Biochemist: The target is the importin N-terminal domain-containing protein from Amphimedon queenslandica.

Target sequence: MSVPWQPEPSALHQIVQLLKESQHSNNETQRTVHERLQTLNQFPDFNSYLAYVMVHLKSEDEPTRSVAGLILKNNVREYYLSFPDQVKSYVKEQCLSAIGDASALIRA

Starting minibinder: MEEEDELYLALLFITYDLLEIEIKELKEAMESGEDDDKSKEEIEEAIKELIELKEKVKKILKSN

Predicted structure:
């Protein structure tokens, strides 16, 4: 039996704030953001949060969602086979569903 | 407008990589010989559909 993954609100808030900080940084802030992102990559569902922000969190501005997409893109390229199975399923299903919603873009 | 395009491009790049991985995994499953002939035919059709989608995504990426 599989229950659809959903974000925990406090974890989601922390991740969104980190993604915003990544956009407005001097050298000290960038180092801190990078270290915090590396720590978050160790949590099993981090990439599900990135997919959620990119695809569903329309209350956030598009640059923040694009940063989530960029990090997810790099993680999929480098580490997708190492993702937990539930994370793989969530990321794949959300991206393919979102592409289906943008089918006019694909057909054009 | 341009930031919306960056979001869509990130989605397209991710999807392209996911499709490549899924196609590879299906081909490896078919070659392992654990599936019977009926499952093999279903896997081949799934591979064909995934390749067609990957090529559509690739066309969009090349036009940007």
């Amino acid at each position: 039996m599989s229950v659809p993954w959903q974000p925990e609100p406090s974890a989601l808030h922390q991740i969104v704030q980190l993604l915003k900080e990544s956009q407005h940084s001097n050298n000290e802030t960038q180092r801190t953001v990078h270290e915090r992102l590396q720590t978050l990559n160790q949590f099993p569902d981090f990439n599900s949060y990135l997919a959620y922000v990119m695809v569903h969190l329309k209350s956030e501005d598009e640059p923040t969602r694009s940063v989530a997409g960029l990090i997810l893109k790099n993680n999929v390229r480098e580490y997708y086979l190492s993702f937990p199975d539930q994370v793989k399923s969530y990321v794949k299903e959300q991206c393919l569903s979102a592409i289906g919603d943008a089918s006019a873009l694909i057909r054009a | 407008m341009e930031e919306e395009d960056e979001l869509y491009l990130a989605l397209l790049f991710i999807t392209y990589d996911l499709l490549e991985i899924e196609i590879k995994e299906l081909k490896e499953a078919m070659e392992s010989g654990e599936d019977d002939d009926k499952s093999k035919e279903e896997i081949e059709e799934a591979i064909k559909e995934l390749i067609e989608l990957k090529e559509k995504v690739k066309k969009i990426l090349k036009s940007n």

Structural biologist: Every structure and outcome here comes from prediction, with no affinity measured.

Biochemist: What happens when the binder takes L12V, F13N, I14R and I21N?

Structural biologist: That variant is computed to be strongly unfavorable. In the starting design, these first-helix residues meet the target's I99, K73 and Y80, with I14 nestled among M54, L72, K73 and C95. Afterward, no reliable pose emerges. A charge in that largely nonpolar pocket is a plausible cause, though the mutations cannot be separated.

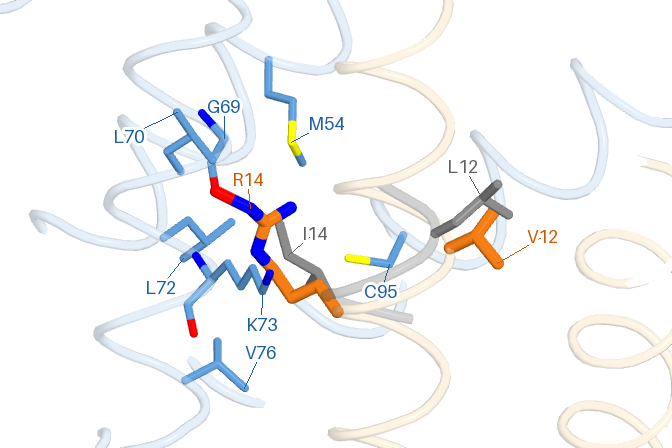
I14R and L12V near target M54, L72, K73 and C95, with old side chains gray, new ones orange and target residues blue. The close-ups each come from a single predicted structure, whose polar contacts are dashed; the text counts only contacts that most of the models share.

Biochemist: And E3D with I60V?

Structural biologist: The pair is computed to be neutral, so the parent sequence stands. The shorter D3 loses the target's P63, while V60, on the second helix, still meets target I106.

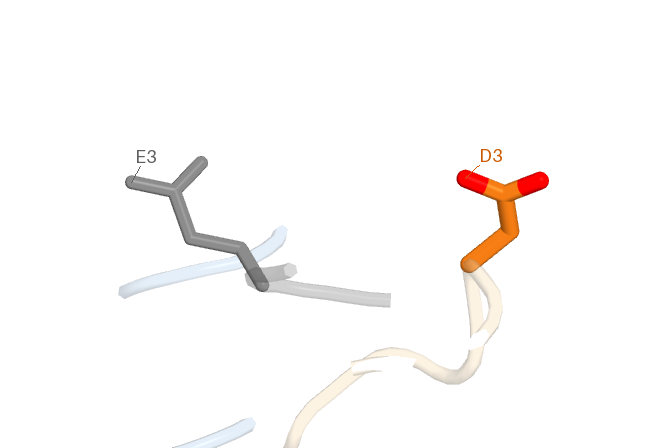
E3D, with the old binder overlaid on the new pose and no target residue close enough to draw.

Biochemist: How about L7M and E25K?

Structural biologist: They are computed to make little difference and are not kept. M7 retains leucine's contact with target R65 and adds M54. E25 only grazes target L81, and K25 has no lasting partner.

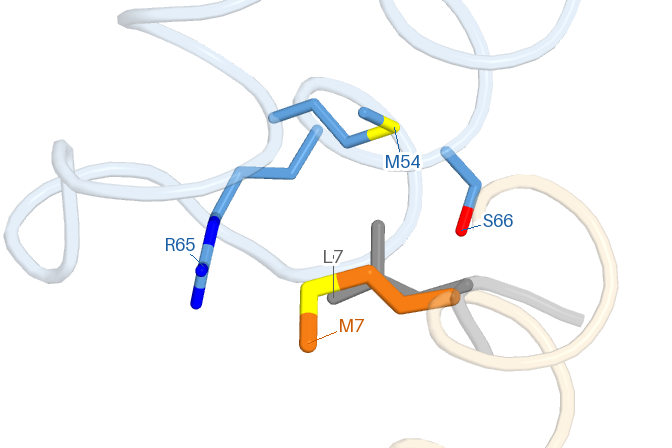
L7M beside target M54, R65 and S66.

Biochemist: What does L11I do alone?

Structural biologist: It is computed to be favorable and enters the parent sequence. Both side chains touch the target's C95 and A98, but isoleucine trades I99 for M54. Binder Y8 picks up I99, and other contacts rearrange along the helix. Branching nearer the backbone may suit this nonpolar patch better.

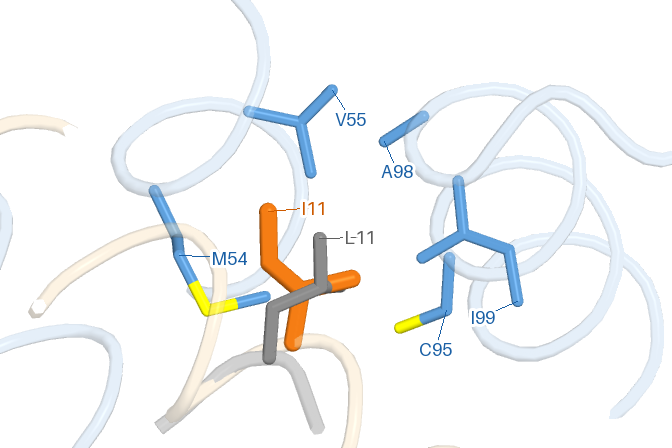
L11I among target M54, V55, C95, A98 and I99.

Biochemist: Suppose we add E3D, L7V, D17Q and E22V.

Structural biologist: The combination is computed to be unfavorable. D3 still touches target E62, while V7 exchanges it for M54. Q17 gives up aspartate's salt bridge to target R77, and V22 loses glutamate's hydrogen bond to target Y80 and salt bridge to K92. Those polar losses probably matter, so I11 remains the only substitution retained.

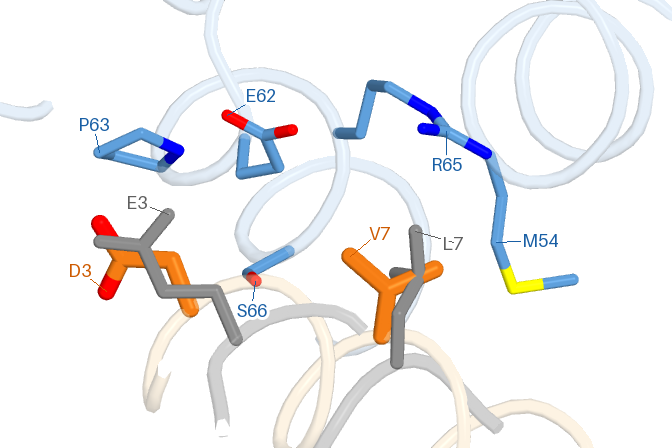
L7V and E3D near target M54, E62, P63 and R65.

Biochemist: What about L7R, Y8L, D17A and K58R?

Structural biologist: This set is computed to be unfavorable and is dropped. R7 adds a salt bridge to target E62 and a hydrogen bond to the M54 backbone. However, L8 loses tyrosine's contact with target I99, and A17 cannot pair with R77. Position 58 stays off the interface. The losses may outweigh whatever arginine offers.

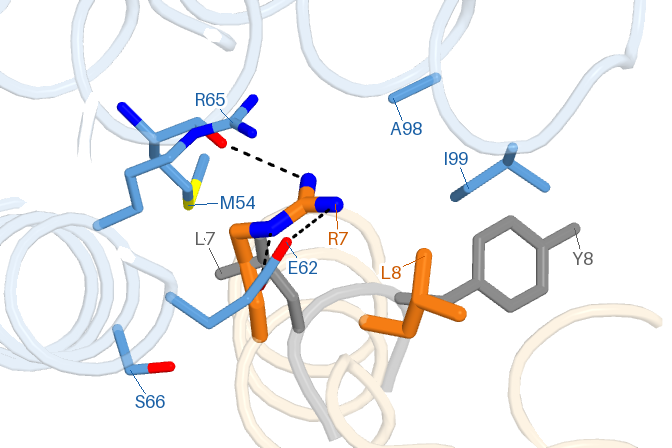
L7R and Y8L with target M54, E62, R65 and I99.

Biochemist: Does L53D change anything?

Structural biologist: It is computed to be neutral and is left out. On the second helix, leucine just brushes target L105 and aspartate just brushes L96. Such marginal contact may explain why a charge is tolerated.

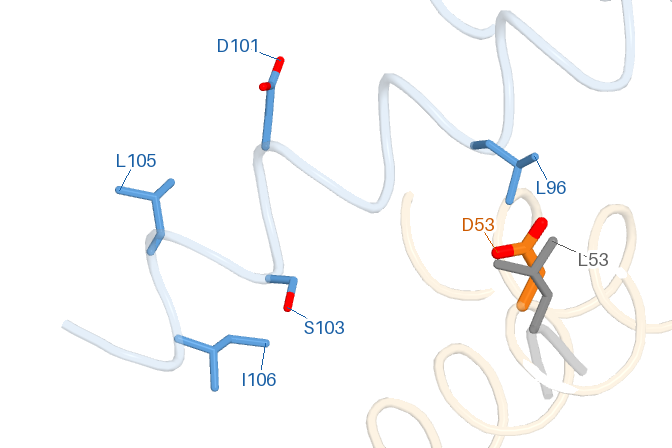
L53D near target L96, L105 and I106.

Biochemist: And D17R by itself?

Structural biologist: The charge reversal is computed to be unfavorable. Arginine still lies against the target's R77, but the salt bridge is gone. That suggests the acid is useful here, and D17 stays.

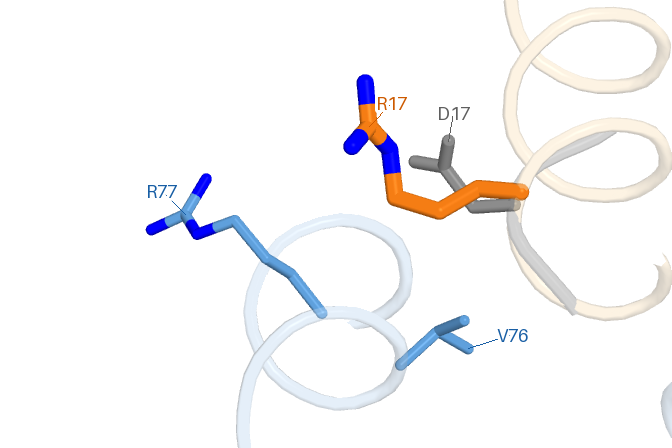
D17R beside target V76 and R77.

Biochemist: What if L7R is paired with A10I?

Structural biologist: Together they are computed to be favorable, and both join the parent sequence. L7 simply rests against target E62 and R65, whereas R7 forms a salt bridge with E62 and a hydrogen bond to the M54 backbone, despite the positive R65 nearby. A10 has no consistent partner, but the larger I10 reaches target S66, G69 and L70, plausibly filling space beside the glycine. Either mutation could contribute.

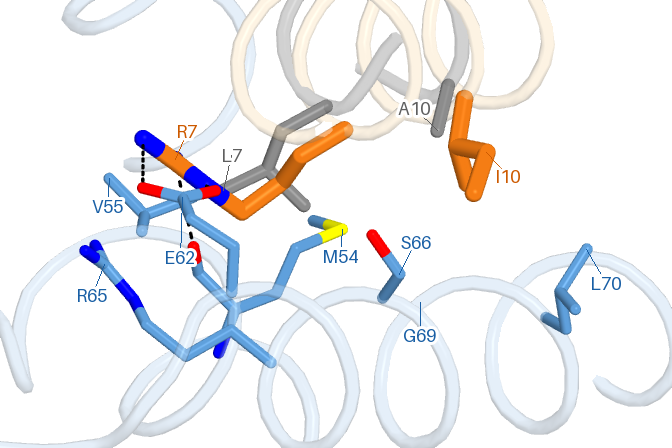
L7R and A10I with target M54, E62, R65, S66, G69 and L70.

Biochemist: How do E4K, Y8K, I14V and E22R fare?

Structural biologist: The variant is computed to be unfavorable and is discarded. K4 keeps touching target E62, and K8 lies along D101, A102 and L105. The smaller V14 holds on to target K73 and C95 but loses M54, G69 and L72, while R22 abandons Y80 and K92. An underfilled pocket and a missing salt bridge are both reasonable suspects.

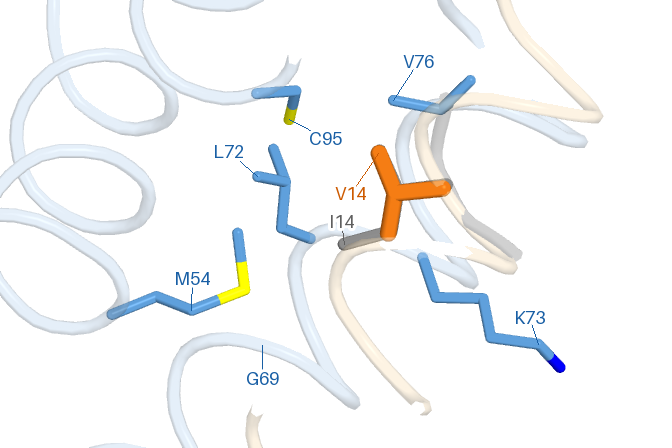
I14V among target M54, G69, L72, K73 and C95.

Biochemist: What does R7Q show?

Structural biologist: Glutamine is computed to be unfavorable, so R7 remains. Q7 touches target R65 and hydrogen-bonds to the E62 backbone, but loses the salt bridge and the bond to M54. This single mutation suggests that arginine's reach and charge both help.

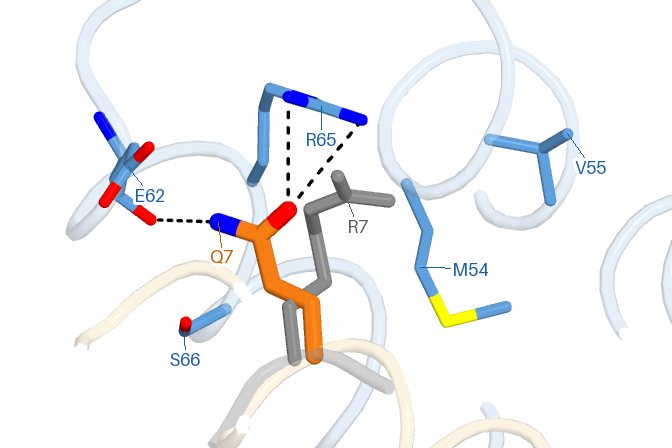
R7Q near target M54, E62 and R65.

Biochemist: And E4K alone?

Structural biologist: It is computed to have essentially no effect and is not adopted. Either residue leans on target E62. Opposite charges might be expected to help, but no salt bridge appears.

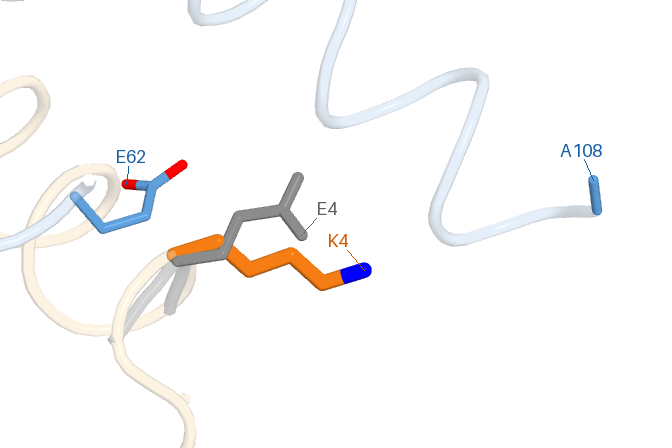
E4K with target E62 and A108.

Biochemist: Now take E4K with L12T, D17S and E22M.

Structural biologist: This variant is computed to be strongly unfavorable and is set aside. The binder shifts: K4 leaves target E62, T12 loses leucine's contact with I99, and S17 settles against K73. M22 touches target Y80 and V91 but cannot make glutamate's polar bonds. Binder R7 also loses its hydrogen bond to target M54. With the whole pose moving, no single mutation can be blamed.

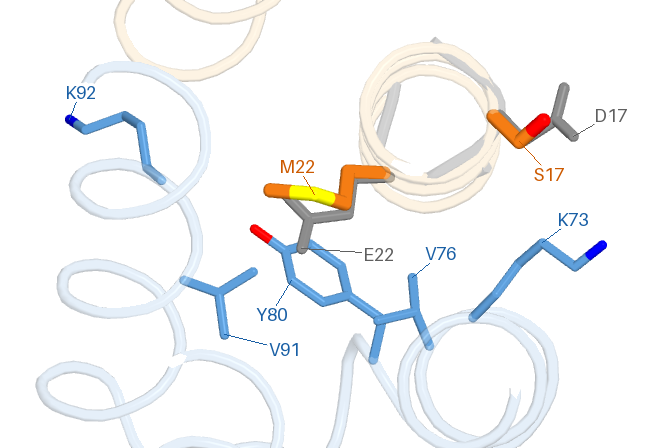
E22M and D17S near target K73, Y80, V91 and K92, with the old binder overlaid on the new pose.

Biochemist: What about E3P, E4K, D5Q and L50N?

Structural biologist: The group is computed to be favorable, and all four pass into the parent sequence. P3 keeps target E62 but releases P63, while K4 and Q5 gain L105. On the second helix, N50 hydrogen-bonds to target K92, which leucine only skimmed. Proline often suits the start of a helix, and removing acids near E62 may ease repulsion. E4K was neutral alone, so the gain probably needs at least one of the others.

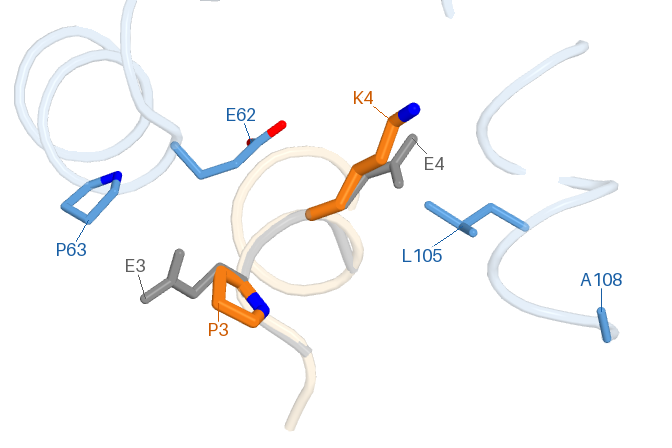
E3P and E4K near target E62, P63 and L105.

Biochemist: How do L18E, L19I, I21F and E25K compare?

Structural biologist: They are computed to be unfavorable, leaving the parent sequence unchanged. E18 still meets target Y80 and K92, and F21 still meets V76, Y80 and L81. I19 loses a faint contact with K92, and K25 leaves L81 to sit near the target's like-charged K88. Binder N50 also loses its bond to K92. Repulsion and a charge at a formerly nonpolar contact could both contribute.

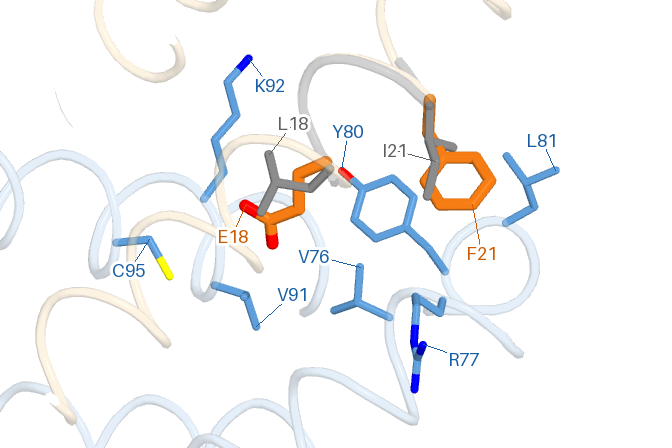
I21F and L18E with target V76, Y80, L81 and K92.

Biochemist: And Y8R with L19E?

Structural biologist: That pair is computed to be strongly unfavorable and is not retained. The binder adopts a different pose, in which neither new residue holds a target contact. Y8 had spread across the target's A98, D101, A102 and L105, whereas L19 hardly reached K92. Losing the ring is the more obvious explanation, but it is not isolated.

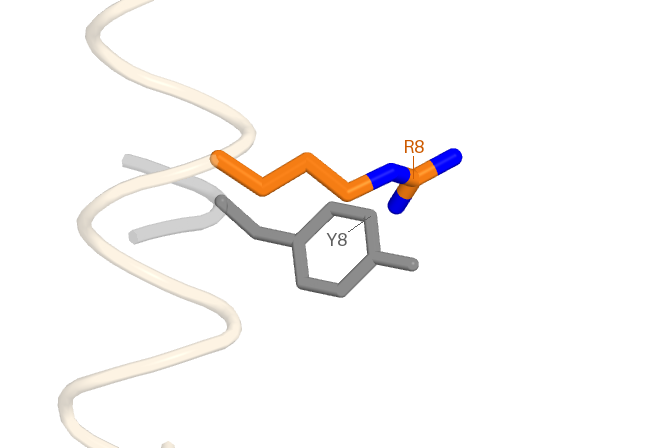
Y8R, with the old binder overlaid on the new pose and no target residue close enough to draw.

Biochemist: What does E22K do?

Structural biologist: It is computed to be unfavorable, so E22 stays. Glutamate hydrogen-bonds to target Y80 and pairs with K92. Lysine does neither and puts a positive charge beside K92, while binder I21 and E25 lose target L81. The acid seems to secure this end of the helix.

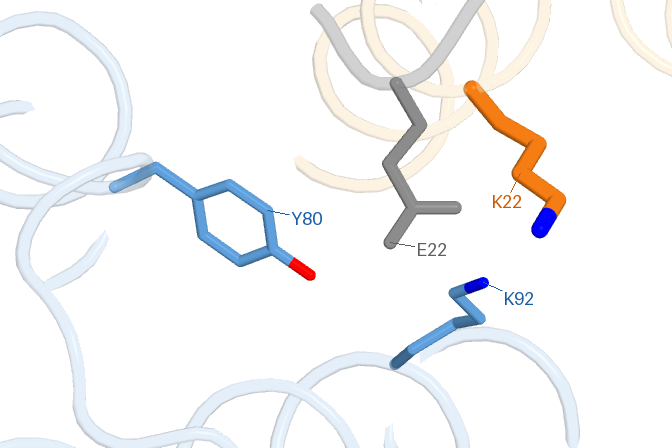
E22K beside target Y80 and K92.

Biochemist: Which design comes out best overall?

Structural biologist: The one carrying E3P, E4K, D5Q, L7R, A10I, L11I and L50N. It is computed to be far more favorable than the start, with a confidently predicted interface.

Final sequence: MEPKQERYLIILFITYDLLEIEIKELKEAMESGEDDDKSKEEIEEAIKENIELKEKVKKILKSN

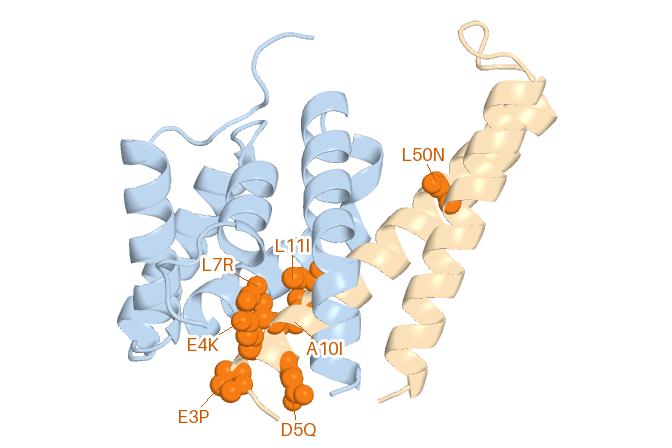
The final complex, with the target pale blue, the binder pale orange and side chains that differ from the start as orange spheres.

Biochemist: So what does this target want from a binder?

Structural biologist: The predictions favor a helix with a nonpolar middle and matched charges on either side. Binder I11 and I14 fill the patch around target M54 and C95, and I10 covers G69. Y8 lies over target A102 and L105, while L18 and I21 rest on Y80. Of these, only isoleucine at 11 is supported by a single mutation.

The favored charges are binder R7 beside target E62 and binder E22 beside target Y80 and K92. Aspartate is also preferred to arginine at 17, although its salt bridge to target R77 does not persist in the final model. The second helix adds N50's bond to target K92, and positions 4 and 53 look tolerant.

The predictions argue against positive charge at 17 or 22 and against glutamine at 7. More tentatively, since these changes came in groups, avoid shrinking or charging I14 and replacing the ring at 8.